Side-chain changes in a nanobody modeled against a YecA family protein

The target is a YecA family protein from Pseudomonadota.

Target sequence: MFDDANGPKLIYSKYGGPIEEDGITVEVRIYRLETSNEWTLEVVDDTGTSTVWEGTFSSDREAFIEFKLTVEEEGMVTFLNDPLDSEVAPVVRH

Starting nanobody (VHH), numbered sequentially rather than by an antibody scheme: QVQLVESGGGLVQAGGSLRLSCAASGSISSFKKVGWYRQAPGKQRELVAAIHGGTRIKYADSVKGRFTLSRDNAKNTVYLQMNSLKPEDTAVYYCNVEDEEDYWGQGTQVTVSS

Predicted complex (target, then binder):
């Protein structure tokens, strides 16, 4: 990264932004390189934990729909840090 | 039952890079989760990066932008590329797979010297 301080710029979709549901707030980031027509979907929880879809989307609307479908299927909890890191400390024996 | 083989750990200077590998005995695209956790002495094991549902990658805040998780489904192998390493990254790194249960590798030591 530091060998080119003027790397490609990102374009962010207006479909993104902060979203709160089920008492959980996430930042939805839908973005593309200015040189690309393919959009990336990223969701960041309030601790900074980042969930990034590996595939790209041909439109920002399709990325946002995927976010909504994921919430419908799995709930907002899917974006939080791993459940093993909950306050209920799991007993981990190697 | 899933068998995991980890490699790539070692000693590196701060600012350096390492690449960890984890070869799994099952299809990594079918697991609920596959990725990496780490544990420093006296601390709880913590998430580093993991692929969820075969399509999404989750990164802890402390490593995002520096670490990249990737995979080769044909080889059933996940990789953790670790760049801009800091002494705080010193830990045993464990490959983890969740199917119906959690499976763990033996761990590989990463030591970052200042």
């Amino acid at each position: 990264m530091f060998d080119d301080a003027n790397g490609p710029k990102l374009i962010y979709s207006k479909y993104g932004g902060p979203i709160e549901e089920d008492g959980i707030t996430v930042e939805v980031r839908i973005y593309r390189l200015e040189t690309s027509n393919e959009w990336t979907l990223e969701v960041v929880d309030d601790t900074g934990t980042s969930t990034v879809w590996e595939g790209t989307f041909s439109s920002d609307r399709e990325a946002f729909i995927e976010f909504k479908l994921t919430v419908e299927e799995e709930g907002m909890v899917t974006f939080l840090n791993d459940p093993l890191d909950s306050e209920v400390a799991p007993v981990v024996r190697h | 039952q899933v068998q995991l083989v980890e490699s790539g750990g070692g000693l590196v200077q701060a600012g350096g890079s390492l690449r960890l590998s984890c070869a799994a005995s099952g299809s990594i695209s079918s697991f609920k989760k596959v990725g990496w956790y780490r544990q420093a002495p006296g601390k709880q094991r913590e998430l580093v990066a993991a692929i969820h549902g075969g399509t999404r990658i989750k990164y802890a805040d402390s490593v995002k932008g520096r670490f990249t998780l990737s995979r080769d489904n044909a080889k059933n192998t996940v990789y953790l590329q670790m760049n801009s390493l800091k002494p705080e990254d010193t830990a045993v790194y464990y490959c983890n797979v969740e199917d119906e249960e959690d499976y763990w590798g033996q761990g590989t030591q990463v030591t970052v010297s200042s």

All structures and binding effects described here are computed, and none has been checked by experiment.

The first design makes the change I57K in CDR2 of the starting nanobody, and computed binding stays about the same. Both side chains pack against target E54, and the backbone at this position keeps its hydrogen bond to the backbone of target V52. The lysine adds a salt bridge to E54, but binder R71 loses its own bridge to that glutamate, so one charge pair may simply replace another. The starting sequence remains the template, meaning the best design so far, on which each change is made and judged.

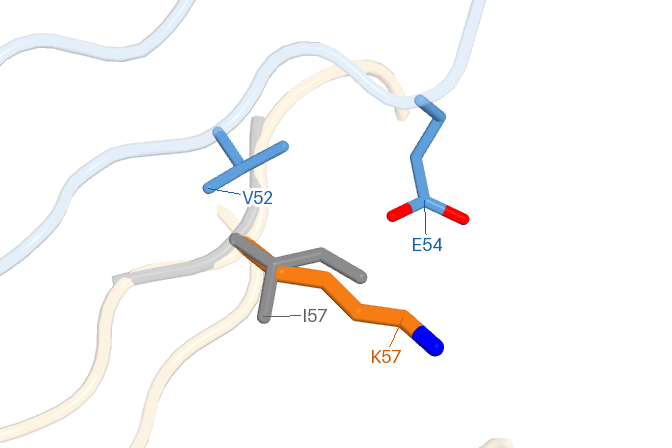
I57K near target V52 and E54, with the old side chain in gray, the new one in orange and target residues in blue. Here and below, any dashes link polar atoms that lie close in one sampled model; the discussion ignores those that don't recur across predictions.

R56S, also in CDR2, gives a large predicted loss. In the template, the arginine lies against T51 and W53 on a target strand and forms a salt bridge with E74 on a target helix. Serine has neither the length nor the charge to do this, and the complex can no longer be modeled with confidence. The arginine is retained.

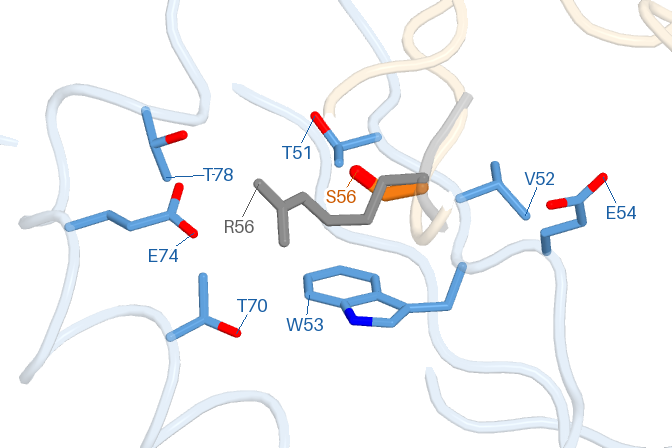
R56S with surrounding target residues, including T51, W53 and E74.

The CDR2 change H52I outperforms the template in silico. The histidine has no consistent contact with the target, and the isoleucine only grazes target T78. A nonpolar side chain may sit more comfortably at this edge of the interface, but so slight a contact does not explain the gain. H52I is carried into the template.

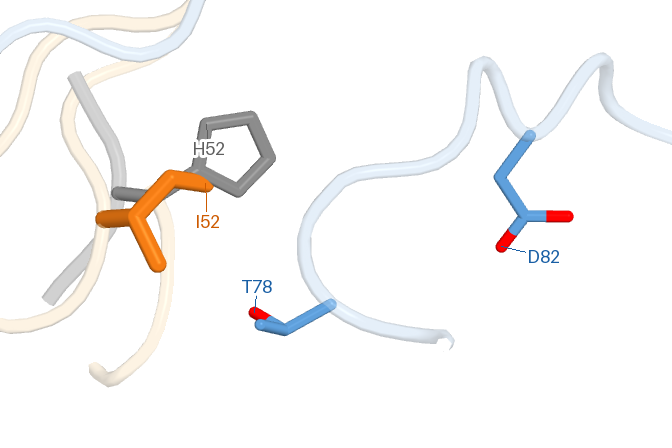
H52I beside target T78 and D82.

R56A is strongly disfavored by the calculation. Alanine still touches target W53, but the packing against T51 and the salt bridge to E74 disappear, and the nanobody shifts on the target. A small contact with the tryptophan appears insufficient to hold the original arrangement, and the change is discarded.

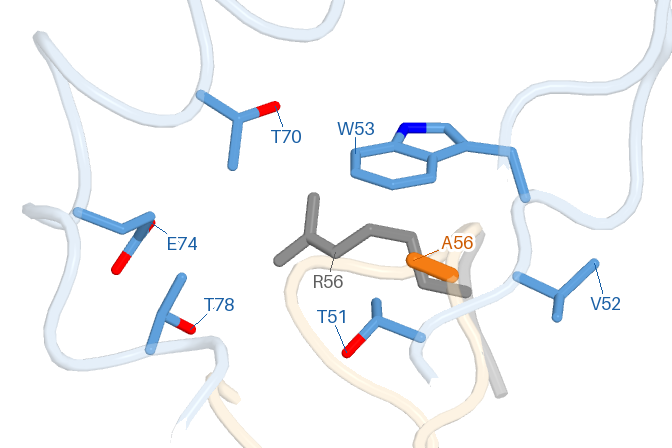
R56A among target residues that include T51, W53 and E74.

With R56W, computed binding goes down sharply. Tryptophan offers ample surface for packing, but it is rigid and cannot pair a charge with target E74. The model yields no reliable placement of the nanobody, which suggests that bulk alone is no substitute for the arginine. The template is unchanged.

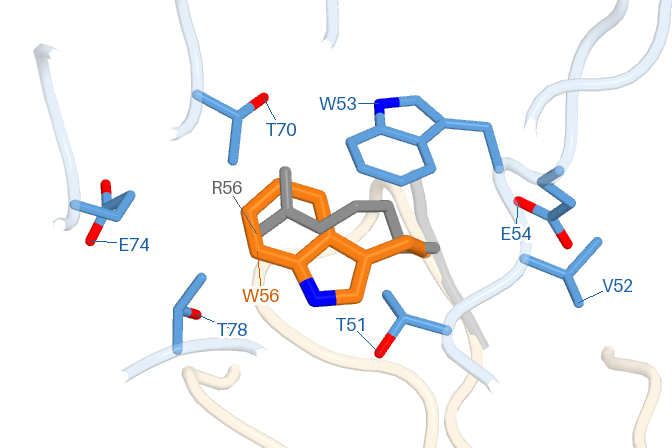
R56W near target T51, W53 and E74.

E101D, in CDR3, is neutral in the calculation. It shortens an acidic side chain by one carbon, and neither version engages the target in a lasting way. The template keeps the glutamate.

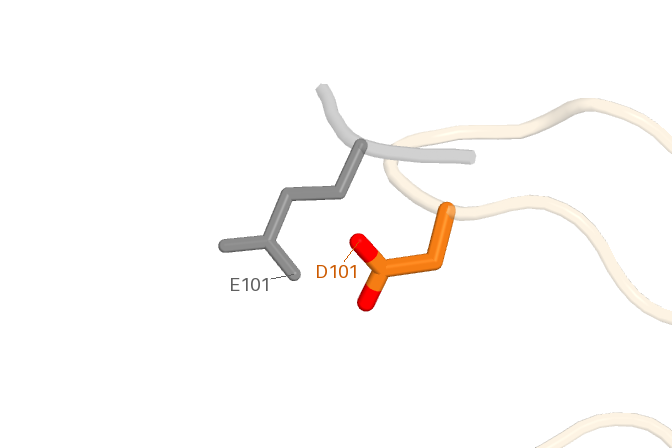
E101D, with no target residue close enough to be drawn.

R56I is expected to hurt binding severely. A branched hydrocarbon might in principle pack against target T51 and W53, but it offers nothing to E74, and the predicted binding mode becomes uncertain. Small, aromatic and aliphatic replacements share the lack of a positive charge, which is a likely part of their cost. R56 stays.

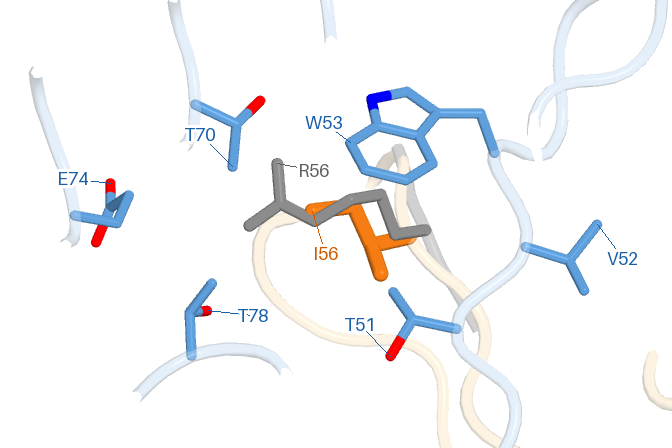
R56I and nearby target residues, including T51, W53 and E74.

R56K underperforms the template in silico, though by less than the uncharged replacements. Lysine preserves the packing on target T51 and W53 and the salt bridge to E74, and elsewhere binder Y37 gains a hydrogen bond to target D82. The contacts therefore do not account for the loss. One plausible reading is that a long, positive side chain meets the basic need, while the flat guanidinium group of arginine fits better against the tryptophan and glutamate. The lysine is not adopted.

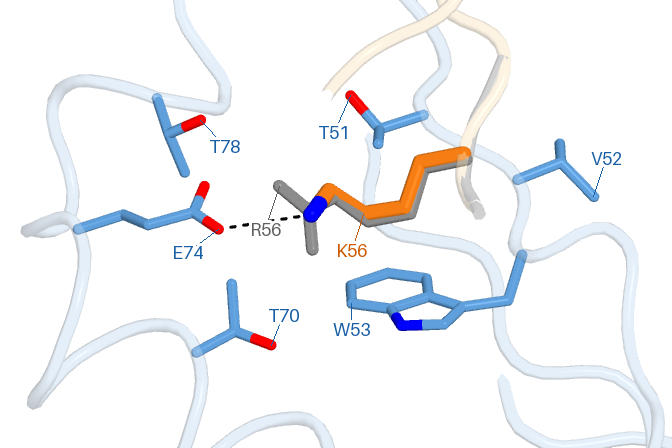
R56K in the vicinity of target T51, W53 and E74.

The CDR1 change F31M leaves computed binding essentially level. Neither the aromatic ring nor the flexible methionine makes a stable contact with the target, consistent with a position outside the interface. The phenylalanine remains.

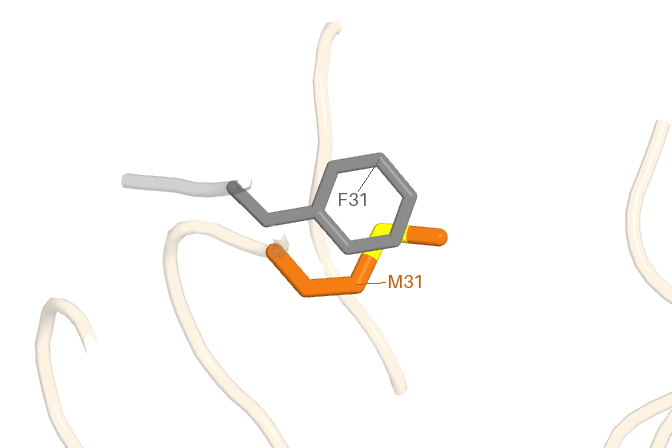
F31M, with no target residue within drawing range.

G53R, in CDR2, produces a predicted gain. The glycine has no persistent target contact, whereas the arginine reaches target E74, packs against it and forms a salt bridge. This glutamate is now paired with both R53 and R56 of the binder, and the added charge complementarity probably contributes to the gain. A salt bridge between binder K33 and target D82, seen in the starting model, also returns. G53R joins H52I in the template.

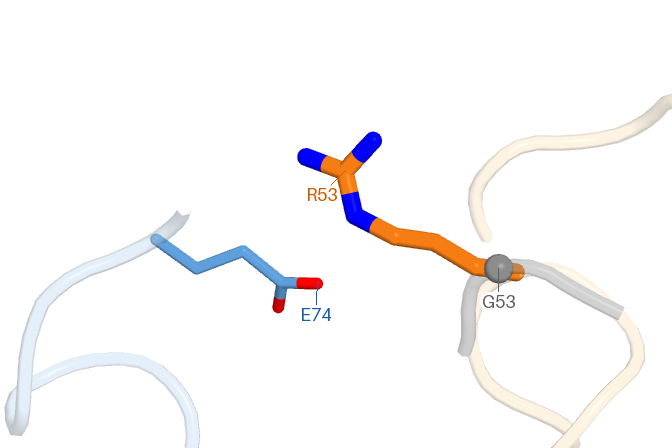
G53R next to target E74.

At the neighboring CDR2 position, G54R is disfavored by the calculation. Like the glycine, the arginine only brushes target E54 and forms no salt bridge with it, while binder R45 loses its packing against target L84. The change may cost the loop a backbone shape that glycine adopts easily, without adding an interaction in return. The template keeps G54.

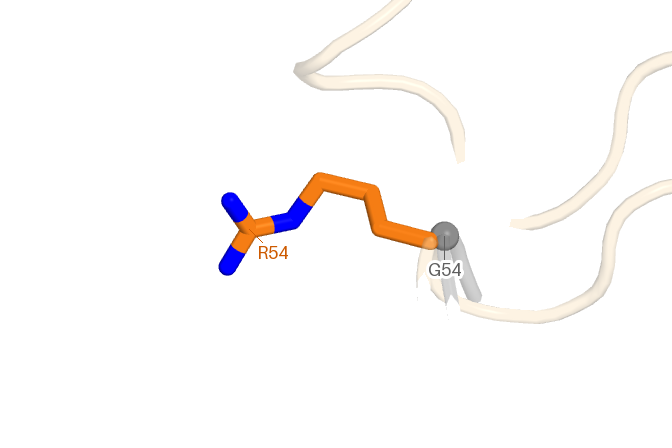
G54R, with no target residue near enough to appear.

T55I, again in CDR2, has no appreciable effect on predicted binding. The position meets the target through a hydrogen bond between its main chain and that of target E54, and both residues make this bond. The threonine hydroxyl thus seems dispensable, but the isoleucine brings no advantage and is not carried forward.

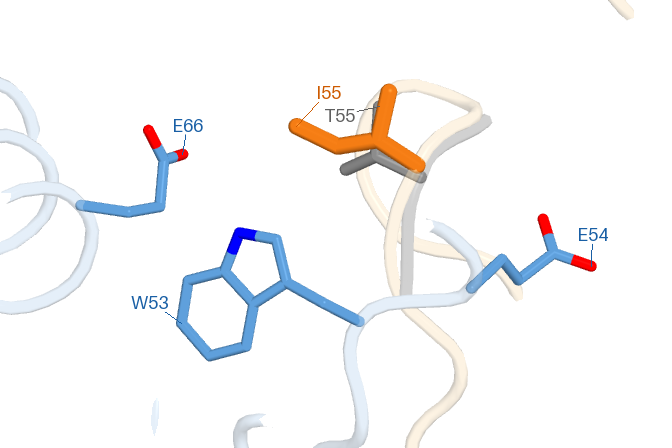
T55I alongside target W53, E54 and E66.

R53N performs on a par with the template in silico. Asparagine replaces the arginine's packing and salt bridge with a hydrogen bond to the same target residue, E74. This refines the reading of G53R: what appears to matter is a polar side chain that engages E74, and a formal charge is not required. R53 remains in the template.

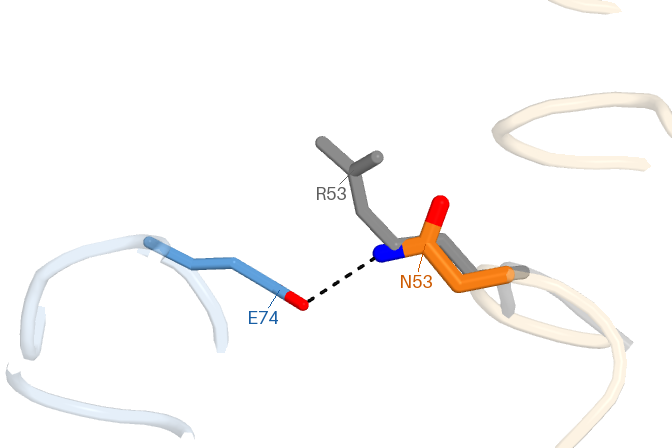
R53N beside target E74.

F31M, now made on the template that carries R53, again leaves computed binding about where it was. Position 31 stays without a regular target contact, although the nanobody settles in a somewhat different position. Binder R56 gains a hydrogen bond to target T78, and binder K33 loses its salt bridge to target D82. These differences may offset each other, and the change is set aside.

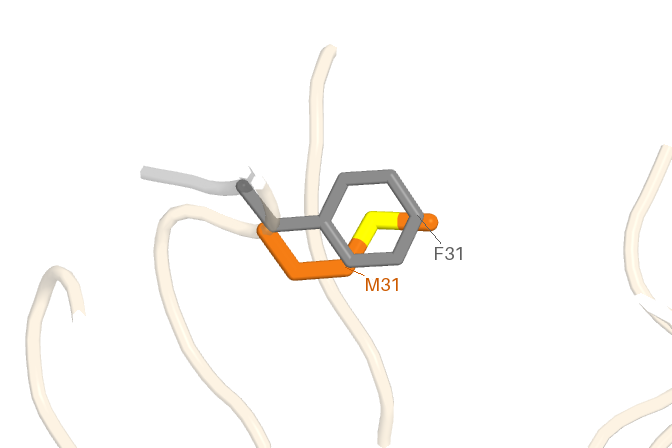
F31M in the R53 template, with no target residue close enough to show.

With Y59T, in CDR2, computed binding goes up. Tyrosine and threonine make the same backbone hydrogen bond to target S50, and the salt bridge from binder K33 to target D82 is lost, so the contacts offer no direct explanation. Threonine is branched at its beta carbon and suits an extended backbone, which may help this segment lie along the target strand. Y59T becomes part of the template.

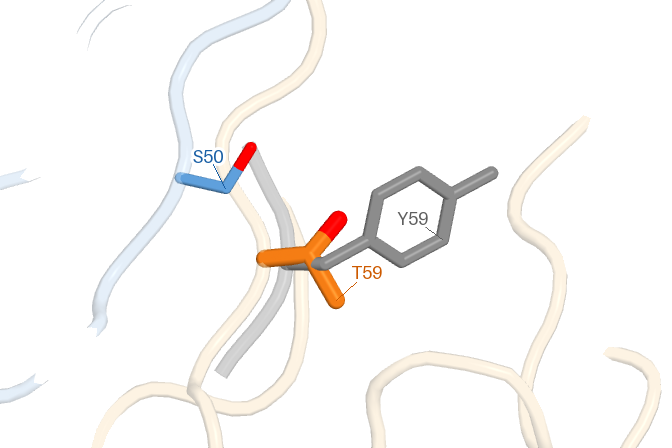
Y59T next to target S50.

The CDR3 change Y103E is neither favored nor disfavored by the calculation. The tyrosine makes no sustained contact, and the glutamate comes only marginally within reach of R93 near the target's C terminus. The opposite charges form no salt bridge, and the template retains the tyrosine.

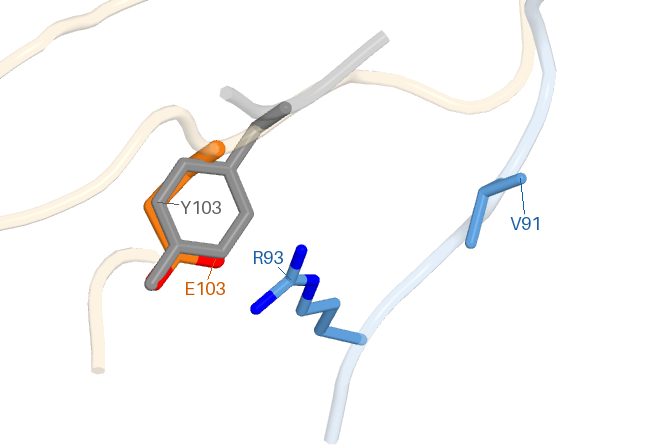
Y103E near target V91 and R93.

I57V, in CDR2, makes little difference to predicted binding. Valine is one carbon smaller but keeps both the backbone hydrogen bond to target V52 and the packing against target E54. Together with I57K, this suggests that the position tolerates several side chains as long as those interactions persist. The template keeps I57.

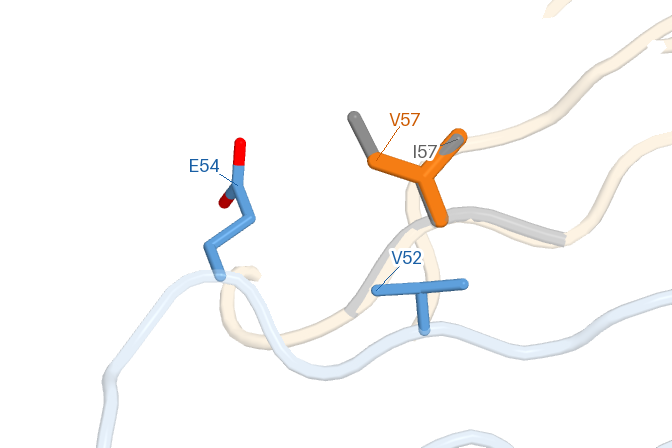
I57V with target V52 and E54.

The best design overall carries H52I, G53R and Y59T. It shows a large predicted gain over the starting nanobody, and its interface is modeled with confidence.

Final sequence: QVQLVESGGGLVQAGGSLRLSCAASGSISSFKKVGWYRQAPGKQRELVAAIIRGTRIKTADSVKGRFTLSRDNAKNTVYLQMNSLKPEDTAVYYCNVEDEEDYWGQGTQVTVSS

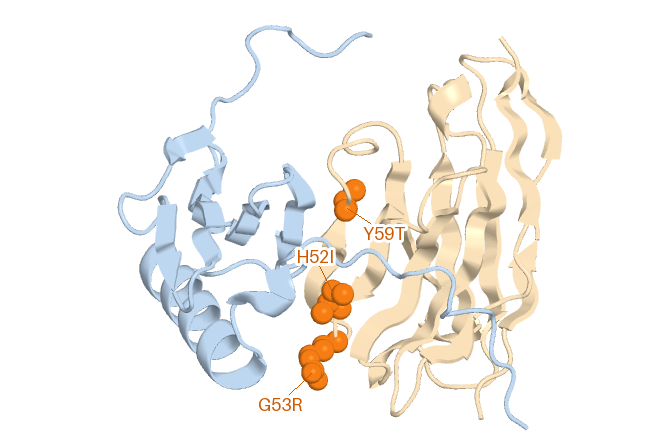
The final complex, with the target in pale blue, the binder in pale orange and the side chains changed by H52I, G53R and Y59T as orange spheres.

The predictions favor a binder that runs its CDR2 along the edge of a target strand. Binder positions 55, 57 and 59 form backbone hydrogen bonds with target E54, V52 and S50, respectively. Threonine or isoleucine serves at 55, isoleucine, valine or lysine at 57, and threonine is preferred to tyrosine at 59. Binder K58 packs against target T49 and F79 and hydrogen-bonds to the backbone of T78 and L80. In the binder framework, D61 and K64 meet the target around G48 and S50, and R71 pairs with target E54. These supporting residues are never varied, so their side-chain requirements remain open.

The strictest predicted requirement is arginine at binder position 56, where a long, positive side chain covers target T51 and W53 and reaches E74. The calculation also favors a polar partner for E74 at binder position 53, either arginine or asparagine, and isoleucine over histidine at 52. It argues against uncharged residues at 56, less strongly against lysine there, and against replacing binder G54 with arginine. The changes tried at binder positions 31, 101 and 103, which make little or no contact, bring no expected benefit.